# Fitting an antibody to the toxin RelE

We begin with an antibody Fv whose loops gathered around one exposed loop of its target, the bacterial addiction module toxin RelE. Every structure and outcome here was computed, and no affinity was measured.

The target: MKLEYKPQVLKQLKKISLNEKKKIIRKLENLLEDPLAGKPLKGELEGLKSLRAWPYRIIYQLNKKSIVIFSISHRQSAYK

The starting design: VH: QVQLLESGGGLVQPGRSLRLSCAASGFSISGTSMHWVRQPPGKGLEWVSGSINLVGKTVYADSVKGRFTISRDSAKNSLHLQMNSLRVEDTALYYCAKSTPPDLDSDDRHTGLDIWGQGTMVTVSS VL: AIRMTQSPSSLSASVGDRVTITCRASQSIDSYLNWYQQKPGKAPNLLIYAASRLQSGVPSRFSGSGSGTDFTLTISSLQPEDFATYYCQQNYEFPFTFGGGTKVEIK

In silico complex, binder last:
Amino acid sequence: MKLEYKPQVLKQLKKISLNEKKKIIRKLENLLEDPLAGKPLKGELEGLKSLRAWPYRIIYQLNKKSIVIFSISHRQSAYK
Amino acid sequence: QVQLLESGGGLVQPGRSLRLSCAASGFSISGTSMHWVRQPPGKGLEWVSGSINLVGKTVYADSVKGRFTISRDSAKNSLHLQMNSLRVEDTALYYCAKSTPPDLDSDDRHTGLDIWGQGTMVTVSS
Amino acid sequence: AIRMTQSPSSLSASVGDRVTITCRASQSIDSYLNWYQQKPGKAPNLLIYAASRLQSGVPSRFSGSGSGTDFTLTISSLQPEDFATYYCQQNYEFPFTFGGGTKVEIK
Repeated sequence: MKLEYKPQVLKQLKKISLNEKKKIIRKLENLLEDPLAGKPLKGELEGLKSLRAWPYRIIYQLNKKSIVIFSISHRQSAYK
Repeated sequence: QVQLLESGGGLVQPGRSLRLSCAASGFSISGTSMHWVRQPPGKGLEWVSGSINLVGKTVYADSVKGRFTISRDSAKNSLHLQMNSLRVEDTALYYCAKSTPPDLDSDDRHTGLDIWGQGTMVTVSS
Repeated sequence: AIRMTQSPSSLSASVGDRVTITCRASQSIDSYLNWYQQKPGKAPNLLIYAASRLQSGVPSRFSGSGSGTDFTLTISSLQPEDFATYYCQQNYEFPFTFGGGTKVEIK
């Protein structure tokens, strides 16, 4: 099982403080041990899962041999 | 200033093809999910197809699956619908629509279709 | 596919009346229910998303309620510009589906 990142995720990580980044990385390492930890999403994001890493949310897809990270974003970022 | 403008409709015979275009202005389609919705004359709305931004996924209503193809042209900031093997039942006004930005205040990312074009009419008749 | 049943199919009401339109899903869709208004000759306009959240710019006389299978759109005091057809839509799972519409006529 390997961890893959969409290019936009690297950009999102650059905006995150070092302390929060360390917490997110730990959460992702734990996800490799428990790939079903996320909540299944509905609607337009059907087939993806959401994992909480307060105050961030990790959106990912579970494939047979990989976990693909689609987004790491702040839960309360209201800017459009 | 945010606008969608459909084009490419017309009168065609059954079995023929048409390609619809939807030009977006005031926003980038590369950052949004985009949909086609149709409305037969005097009837209700029917969702046709979607291009889902985050996952790069295309989805179709069963009635058009295998015949229609949704696509994006990022350089032209446009959405397209290739319609092959057209049937009389495909006669409708075809709308292009964009999804709202995700609701970041909840765990579920609820959306709606907030910007619609005027539609382009497709008539399939002998 | 999830079937959406809207009622009534049409209604007539006077300016100032309270109007209620219902929408029933063939299975639970949680709160993945949108409401649209369509005036004659115009594209649909989003009123309500997530069952009860008012879209920006929509007058506060519009409200939505419900979850699961039963949903309601309410217009608290009908105005002349509210003459339109109203559609519910589930976006819980693909294919997304609309209700059959409710035509609201002003007496």

Antibody residues carry H: for the heavy chain or L: for the light chain, numbered sequentially along each; target residues have no prefix.

The target loop ran from L41 to L48. Its E44 was hydrogen bonded by H:S33, H:H35 and H:S99, while light-chain aromatics lay against K42, G43 and E44. CDR-H2 covered L45, L48 and the strand residue F70, and aspartates in CDR-H3 reached a group of basic residues. Each candidate was built from the best design so far and compared with it.

## 1. H:S33A, H:P102M and H:D107Y

H:S33 in CDR-H1 hydrogen bonded to E44. In CDR-H3, H:P102 had no regular partner, and H:D107 formed salt bridges with R52, R57 and R75.

Predicted binding was about the same, so the start remained our reference. The antibody repositioned, the alanine and tyrosine made only marginal contact, and the methionine settled against E44 and L45. New packing may have offset the lost polar bonds.

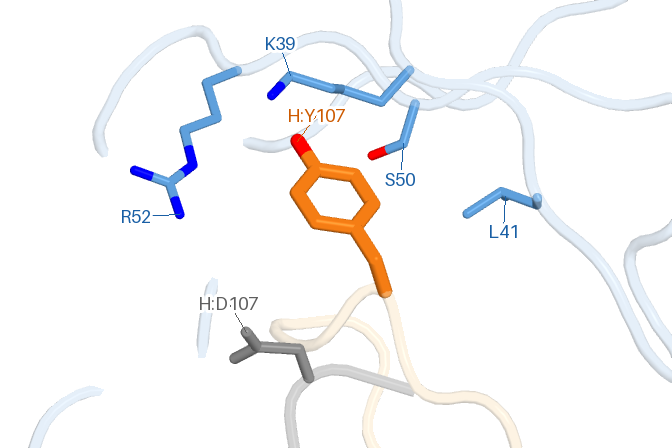
H:D107Y near K39, L41, S50 and R52, with the old binder overlaid on the new pose, the old side chain gray, the new orange and the target blue. Here and below, any dashes link polar atoms that lie close in one sampled model; the text counts only contacts that most of the models share.

## 2. H:L54V, H:L104P and L:Y92W

H:L54 in CDR-H2 rested on L45, and H:L104 in CDR-H3 grazed R75 and Q76. L:Y92 in CDR-L3 lay against K42 and made a main-chain hydrogen bond with G43.

The predicted effect was neutral, and nothing was kept. Neither valine nor proline held a contact, but H:V55 took over at L45. Tryptophan preserved both of the tyrosine's interactions, suggesting room for another aromatic there.

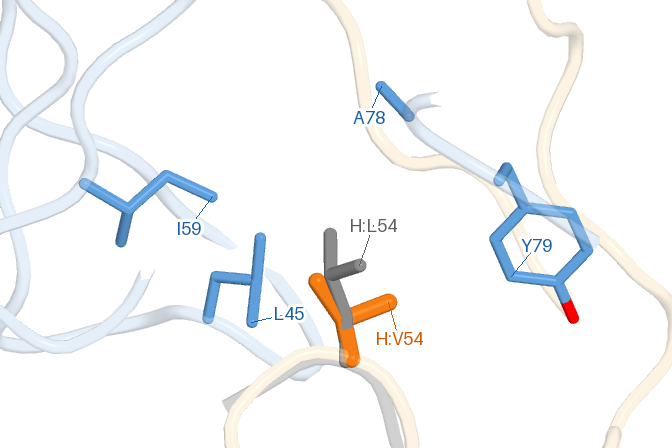
H:L54V with L45, I59, A78 and Y79.

## 3. H:R109F

This CDR-H3 arginine leaned on L45, with its positive charge close to that of R57.

The candidate matched the start in silico and was set aside. Phenylalanine removed the like-charge pairing and touched L41, L45 and R57. The contacts do not explain why that brought no benefit.

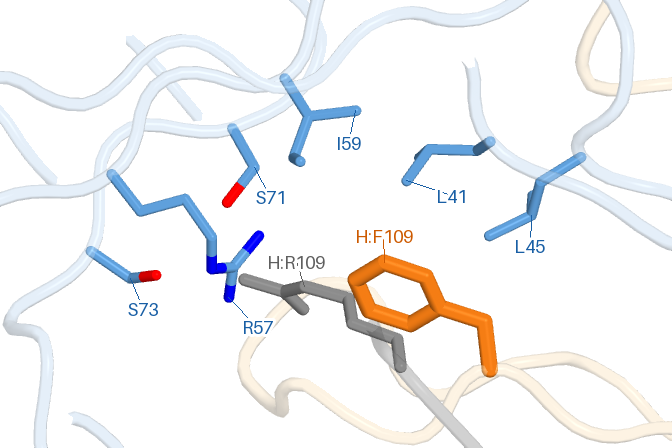
H:R109F among L41, L45, R57 and I59.

## 4. L:F96Y

L:F96, in CDR-L3, pressed against G43 and E44, and the change added just a hydroxyl.

The candidate was predicted to bind more weakly and was dropped. It had no dependable placement on the target, so we can only infer that this snug spot had no room or partner for the polar group.

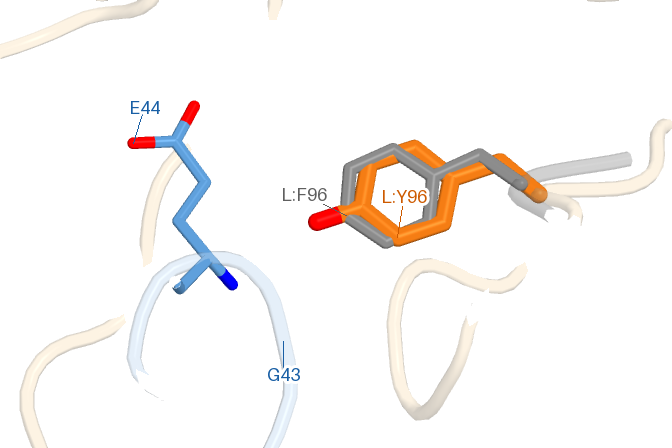
L:F96Y beside G43 and E44.

## 5. H:L54H, H:D107A and H:T111K

H:L54 covered L45, H:D107 paired with the target's arginines, and H:T111 in CDR-H3 touched E44.

There was no appreciable predicted change, and the start stayed. In an altered pose, histidine and alanine only skimmed the target, and lysine found no lasting partner. The H:D107 salt bridges had again vanished without a net cost, so they were probably dispensable.

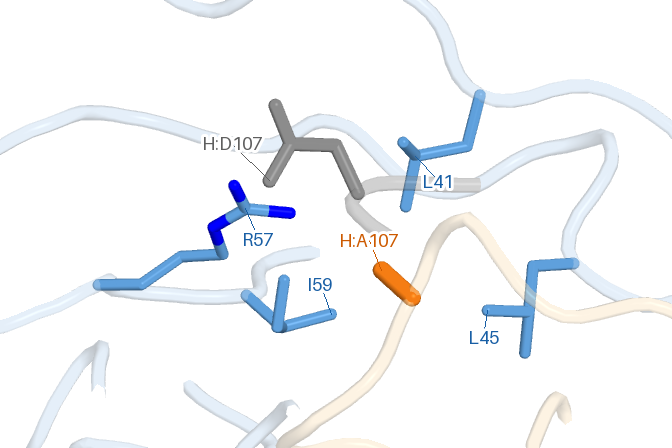
H:D107A with L41, L45, R57 and I59.

## 6. H:S106E, L:E93F and L:F96H

H:S106 in CDR-H3 had a backbone hydrogen bond to R57. In CDR-L3, L:E93 sat near the like-charged E46, and L:F96 met G43 and E44.

This was a predicted loss, and we kept none of it. The new glutamate bonded to S50 and R52, and the new phenylalanine touched K42 and E46, but histidine hardly reached G43 and E44. Loosening that contact may have outweighed the additions.

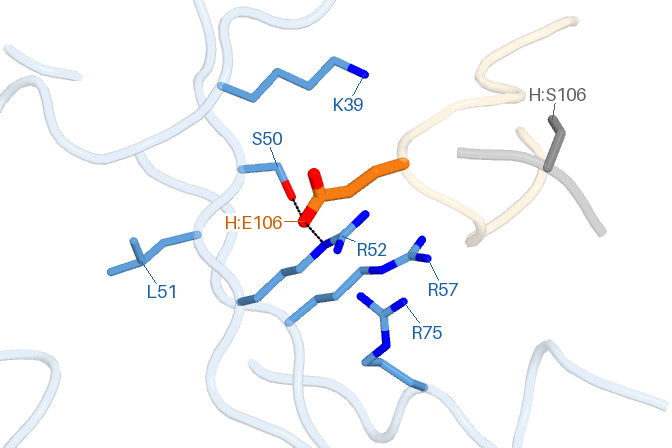
H:S106E near S50, R52 and R57.

## 7. H:D107E, L:F94L and L:F96L

H:D107 held its salt bridges. L:F94 in CDR-L3 lay on E44 and bonded through its backbone to E46, next to L:F96 on G43 and E44.

The candidate underperformed in silico and was discarded. Its pose was too uncertain to read, though exchanging both flat rings for leucines plausibly weakened the support under the target loop.

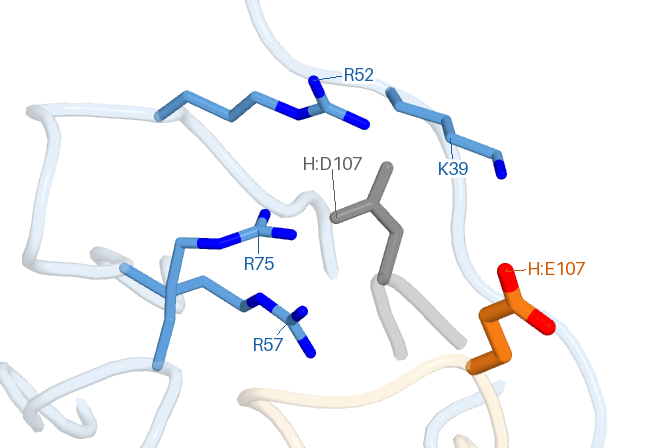
H:D107E, overlaid on the earlier pose, with K39, R52, R57 and R75.

## 8. H:S99R, H:D108V and L:Y32N

In CDR-H3, H:S99 hydrogen bonded to E44 and H:D108 paired with K39. L:Y32 in CDR-L1 covered K42 and G43.

Binding was predicted to be far worse, leaving the start in place. No reliable pose emerged. Arginine might seem a natural partner for E44, but it may have been too large for a serine's place; the other changes could also be responsible.

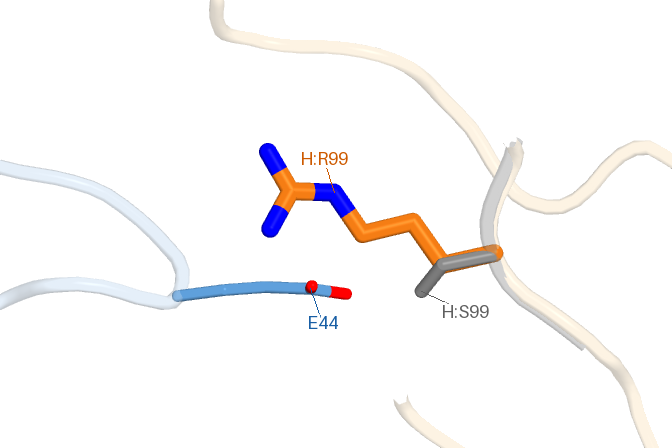
H:S99R, overlaid on the earlier pose, with E44.

## 9. H:L54N, L:Y92L and L:F94V

These residues flanked the target loop: H:L54 at L45, L:Y92 at K42 and G43, and L:F94 at E44 and E46.

The predicted effect was negative, and the changes were left behind. The complex could not be modelled with confidence. Smaller side chains on both flanks may have covered too little of the loop.

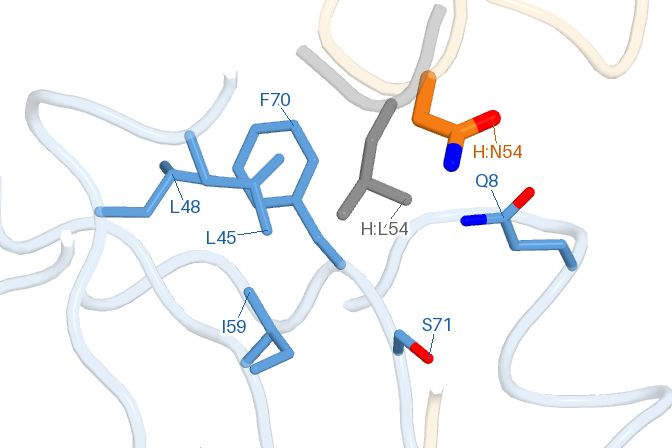
H:L54N, overlaid on the earlier pose, near L45, L48 and F70.

## 10. H:L113M

H:L113, toward the end of CDR-H3, made no consistent contact with the target.

The candidate was predicted to bind more tightly and became the best design so far. Methionine did not engage the target either, but the antibody resettled. H:P102 and H:L104 now met L45, H:D105 gained a backbone hydrogen bond to R57, and H:D107 let go of R75. The effect was presumably indirect, through the way CDR-H3 was seated.

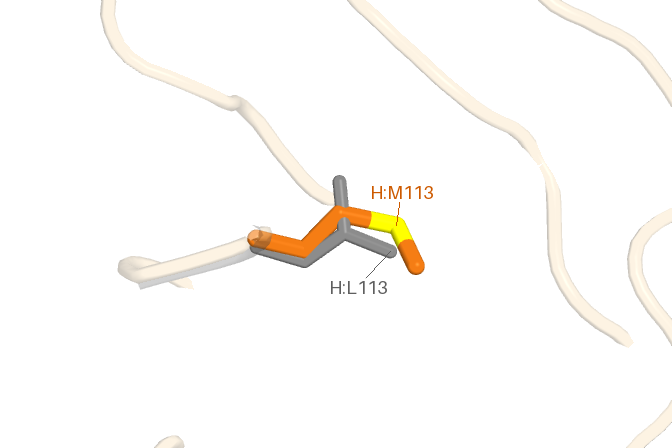
H:L113M, with no target residue close enough to draw.

## 11. H:L104F, L:Y32F and L:F96Y

H:L104 now nestled against L45, F70 and S71, with a backbone hydrogen bond to R57. L:Y32 covered K42 and G43, and L:F96 met G43 and E44.

The result was a large predicted loss, so only H:L113M stayed. There was no trustworthy pose. L:F96Y had already been unfavorable alone, and a bulkier ring at H:104 may have added crowding.

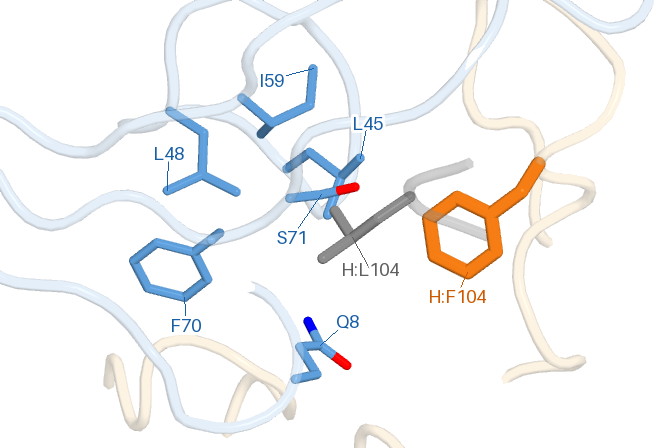
H:L104F, overlaid on the earlier pose, near L45, I59, F70 and S71.

## 12. H:I52D, H:S99G and L:E93V

H:I52 in CDR-H2 lay against E44, H:S99 hydrogen bonded to it, and L:E93 sat close to E46.

This candidate was predicted to bind much more weakly and went no further. Valine touched E46, but aspartate and glycine kept only a faint hold on E44, and H:L104 left L45. Removing a hydrogen bond donor while bringing in a negative charge probably made the site inhospitable to E44.

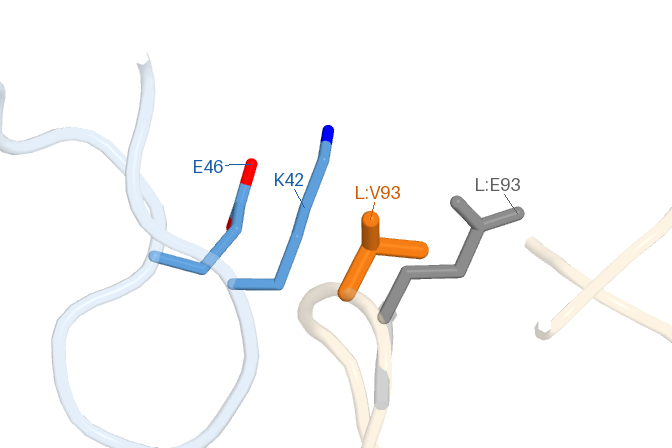
L:E93V with K42 and E46.

## 13. H:I52L, H:L54Y and H:V55T

All three sat in CDR-H2, with H:I52 against E44, H:L54 against L45, and H:V55 against L45 and L48.

The candidate outperformed the best design so far in silico, and all three changes were carried forward. Leucine kept E44, tyrosine kept L45, and threonine kept L48. Elsewhere, L:F94 gained G43 but lost its bond to E46. The broader tyrosine may have covered the hydrophobic patch better, though the contacts give no clear explanation and no change was tested alone.

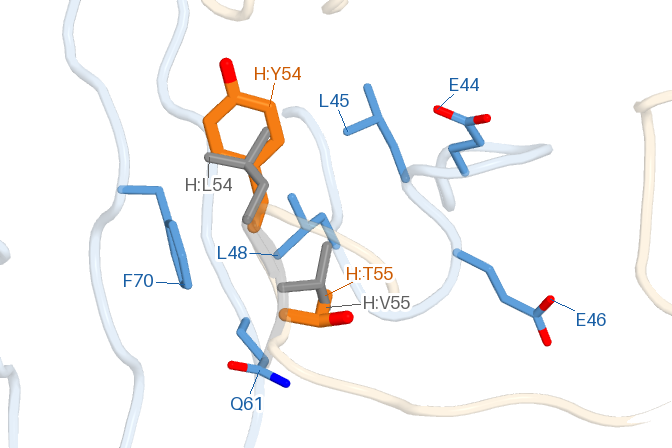
H:V55T and H:L54Y with L45, L48, Q61 and F70.

## 14. H:G31D, H:D103N and H:D108N

At this stage, neither H:G31 in CDR-H1 nor the two CDR-H3 aspartates had a stable target partner.

The outcome was a predicted gain, and this became the best design so far. Of the new residues, only H:N108 engaged, touching L45 and hydrogen bonding to R57. H:H110 gained contacts with K42 and G43, and H:K57 formed a salt bridge with E46, while H:D107 gave up its bridges to R57 and R75. A neutral amide may sit beside a leucine more easily than a carboxylate, but the credit belongs to the set.

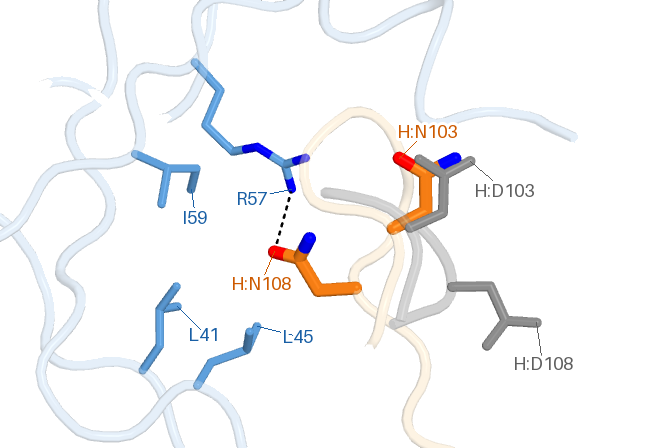
H:D108N and H:D103N with L41, L45, R57 and I59.

## 15. H:D107F, L:R53I and L:F94L

H:D107 now made a main-chain hydrogen bond with A78. L:R53 in CDR-L2 had no regular contact, and L:F94 lay over G43 and E46.

Predicted binding worsened, and the set was rejected. Phenylalanine leaned on R57, isoleucine stayed clear of the target, and leucine held E46 but not G43. H:N108 lost L45 and R57, and H:Y54 lost F70, so the new ring may have disturbed the neighboring contacts.

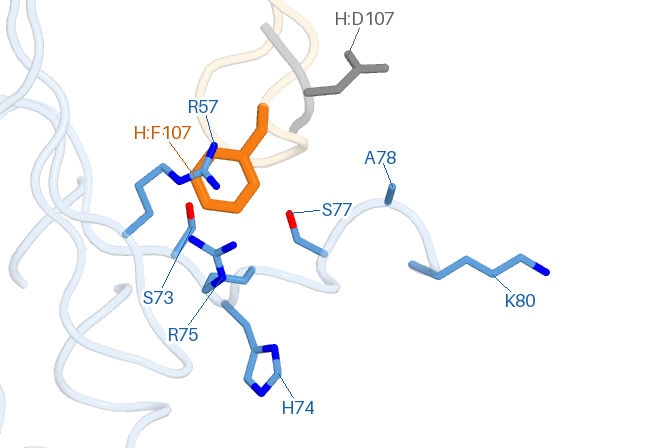
H:D107F near R57, S73, R75 and A78.

## 16. H:Y54K, H:D105N and L:N91L

H:Y54 spanned L45, L48 and F70. H:D105 in CDR-H3 hydrogen bonded to Q12 and S71 and touched S73, while L:N91 in CDR-L3 brushed G43.

The predicted effect was strongly negative, and none was adopted. Lysine retained only L45, asparagine bonded to S71 and S73 but not Q12, and leucine made only glancing contact. The bond from H:H35 to E44 and the bridge from H:K57 to E46 also disappeared. Reduced hydrophobic cover and a looser grip on E44 could both have contributed.

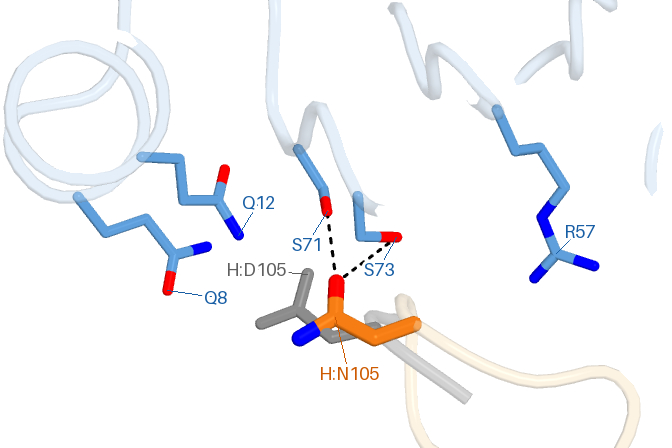
H:D105N with Q12, R57, S71 and S73.

## 17. L:F96L

L:F96 still rested against G43 and E44, and this change kept it hydrophobic while removing the ring.

The candidate was predicted to bind worse, so phenylalanine stayed. Leucine made no sustained contact, and H:L52 lost E44, H:K57 lost E46, and H:N108 lost L45. Taken with the tyrosine result, this suggests that the position needed phenylalanine's particular shape as well as its nonpolar surface.

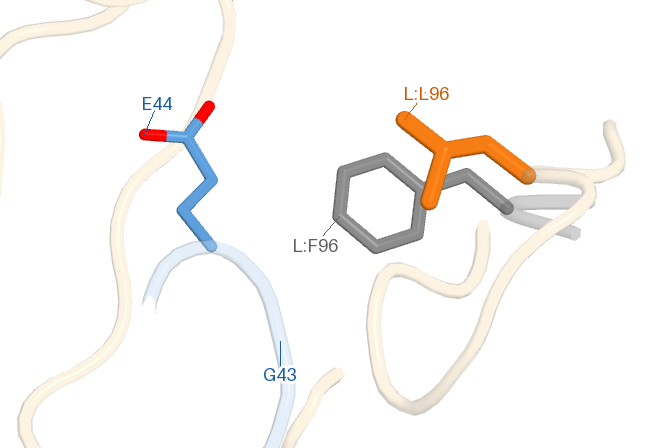
L:F96L beside G43 and E44.

## 18. H:D105N, H:R109L and H:H110G

Within CDR-H3, H:D105 bonded to Q12 and S71, and H:R109 had no steady partner. H:H110 lay along G43, E44 and L45, hydrogen bonding to the backbone of K42 and E44.

This was a predicted loss and was not retained. Leucine reached L41 and L45, but asparagine only skimmed the surface and glycine made no lasting contact. Losing the histidine's hold on the loop is a plausible cause, although it was not isolated.

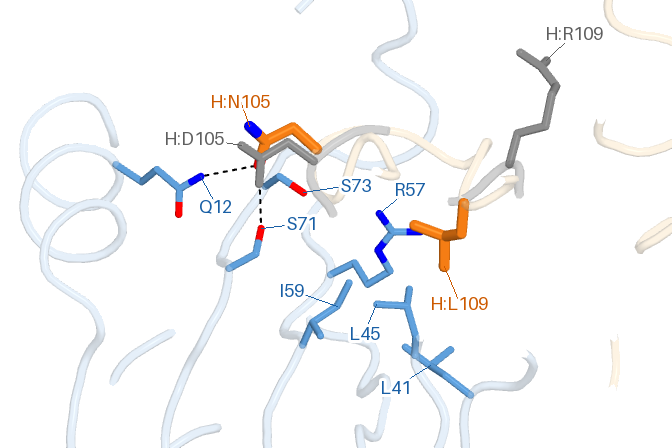
H:D105N and H:R109L with Q12, L41, L45, R57 and S71.

## What the predictions favored

The best design overall was candidate 14, carrying H:G31D, H:I52L, H:L54Y, H:V55T, H:D103N, H:D108N and H:L113M. It was predicted to bind far better than the start, with a confidently modelled interface.

Its sequence: VH: QVQLLESGGGLVQPGRSLRLSCAASGFSISDTSMHWVRQPPGKGLEWVSGSLNYTGKTVYADSVKGRFTISRDSAKNSLHLQMNSLRVEDTALYYCAKSTPPNLDSDNRHTGMDIWGQGTMVTVSS VL: AIRMTQSPSSLSASVGDRVTITCRASQSIDSYLNWYQQKPGKAPNLLIYAASRLQSGVPSRFSGSGSGTDFTLTISSLQPEDFATYYCQQNYEFPFTFGGGTKVEIK

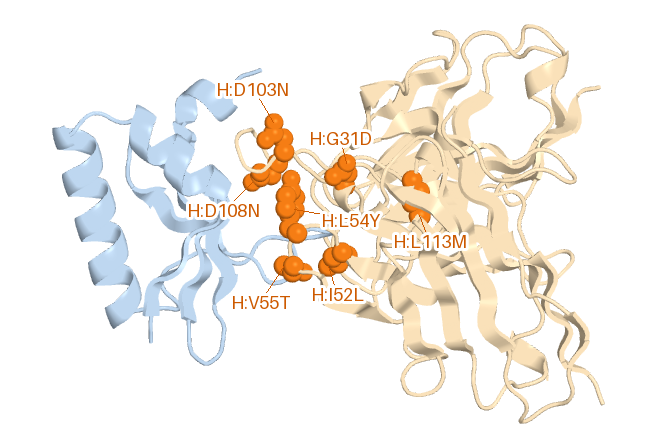
The whole final complex, with the target pale blue, the binder pale orange and the changed side chains as orange spheres.

The predictions favored enclosing the target loop around E44. That glutamate sat among compact hydrogen bond donors, H:S33, H:H35 and H:S99, with H:L52 alongside and H:H110 bonding to the loop's backbone. Aromatics at L:32, L:92, L:94 and L:96 lined the stretch from K42 to E46, and H:K57 supplied a positive partner for E46. The clearest preference was phenylalanine at L:96, where tyrosine and leucine each gave a predicted loss on their own.

Next to the loop, the models favored hydrophobic cover for L45, L48, I59 and F70, shared among H:Y54, H:T55, H:P102 and H:L104. Polar groups finished the edge, with H:D105 at Q12 and S71 and H:N108 at R57. Methionine at H:113 helped without contacting the target.

The salt bridges from H:D107 appeared expendable, and extra contacts did not reliably help. The predictions argued against replacing L:F96 and, less directly because those changes came in groups, against shrinking the other light-chain aromatics, putting bulk or negative charge beside E44, or removing the side chains of H:S99 and H:H110.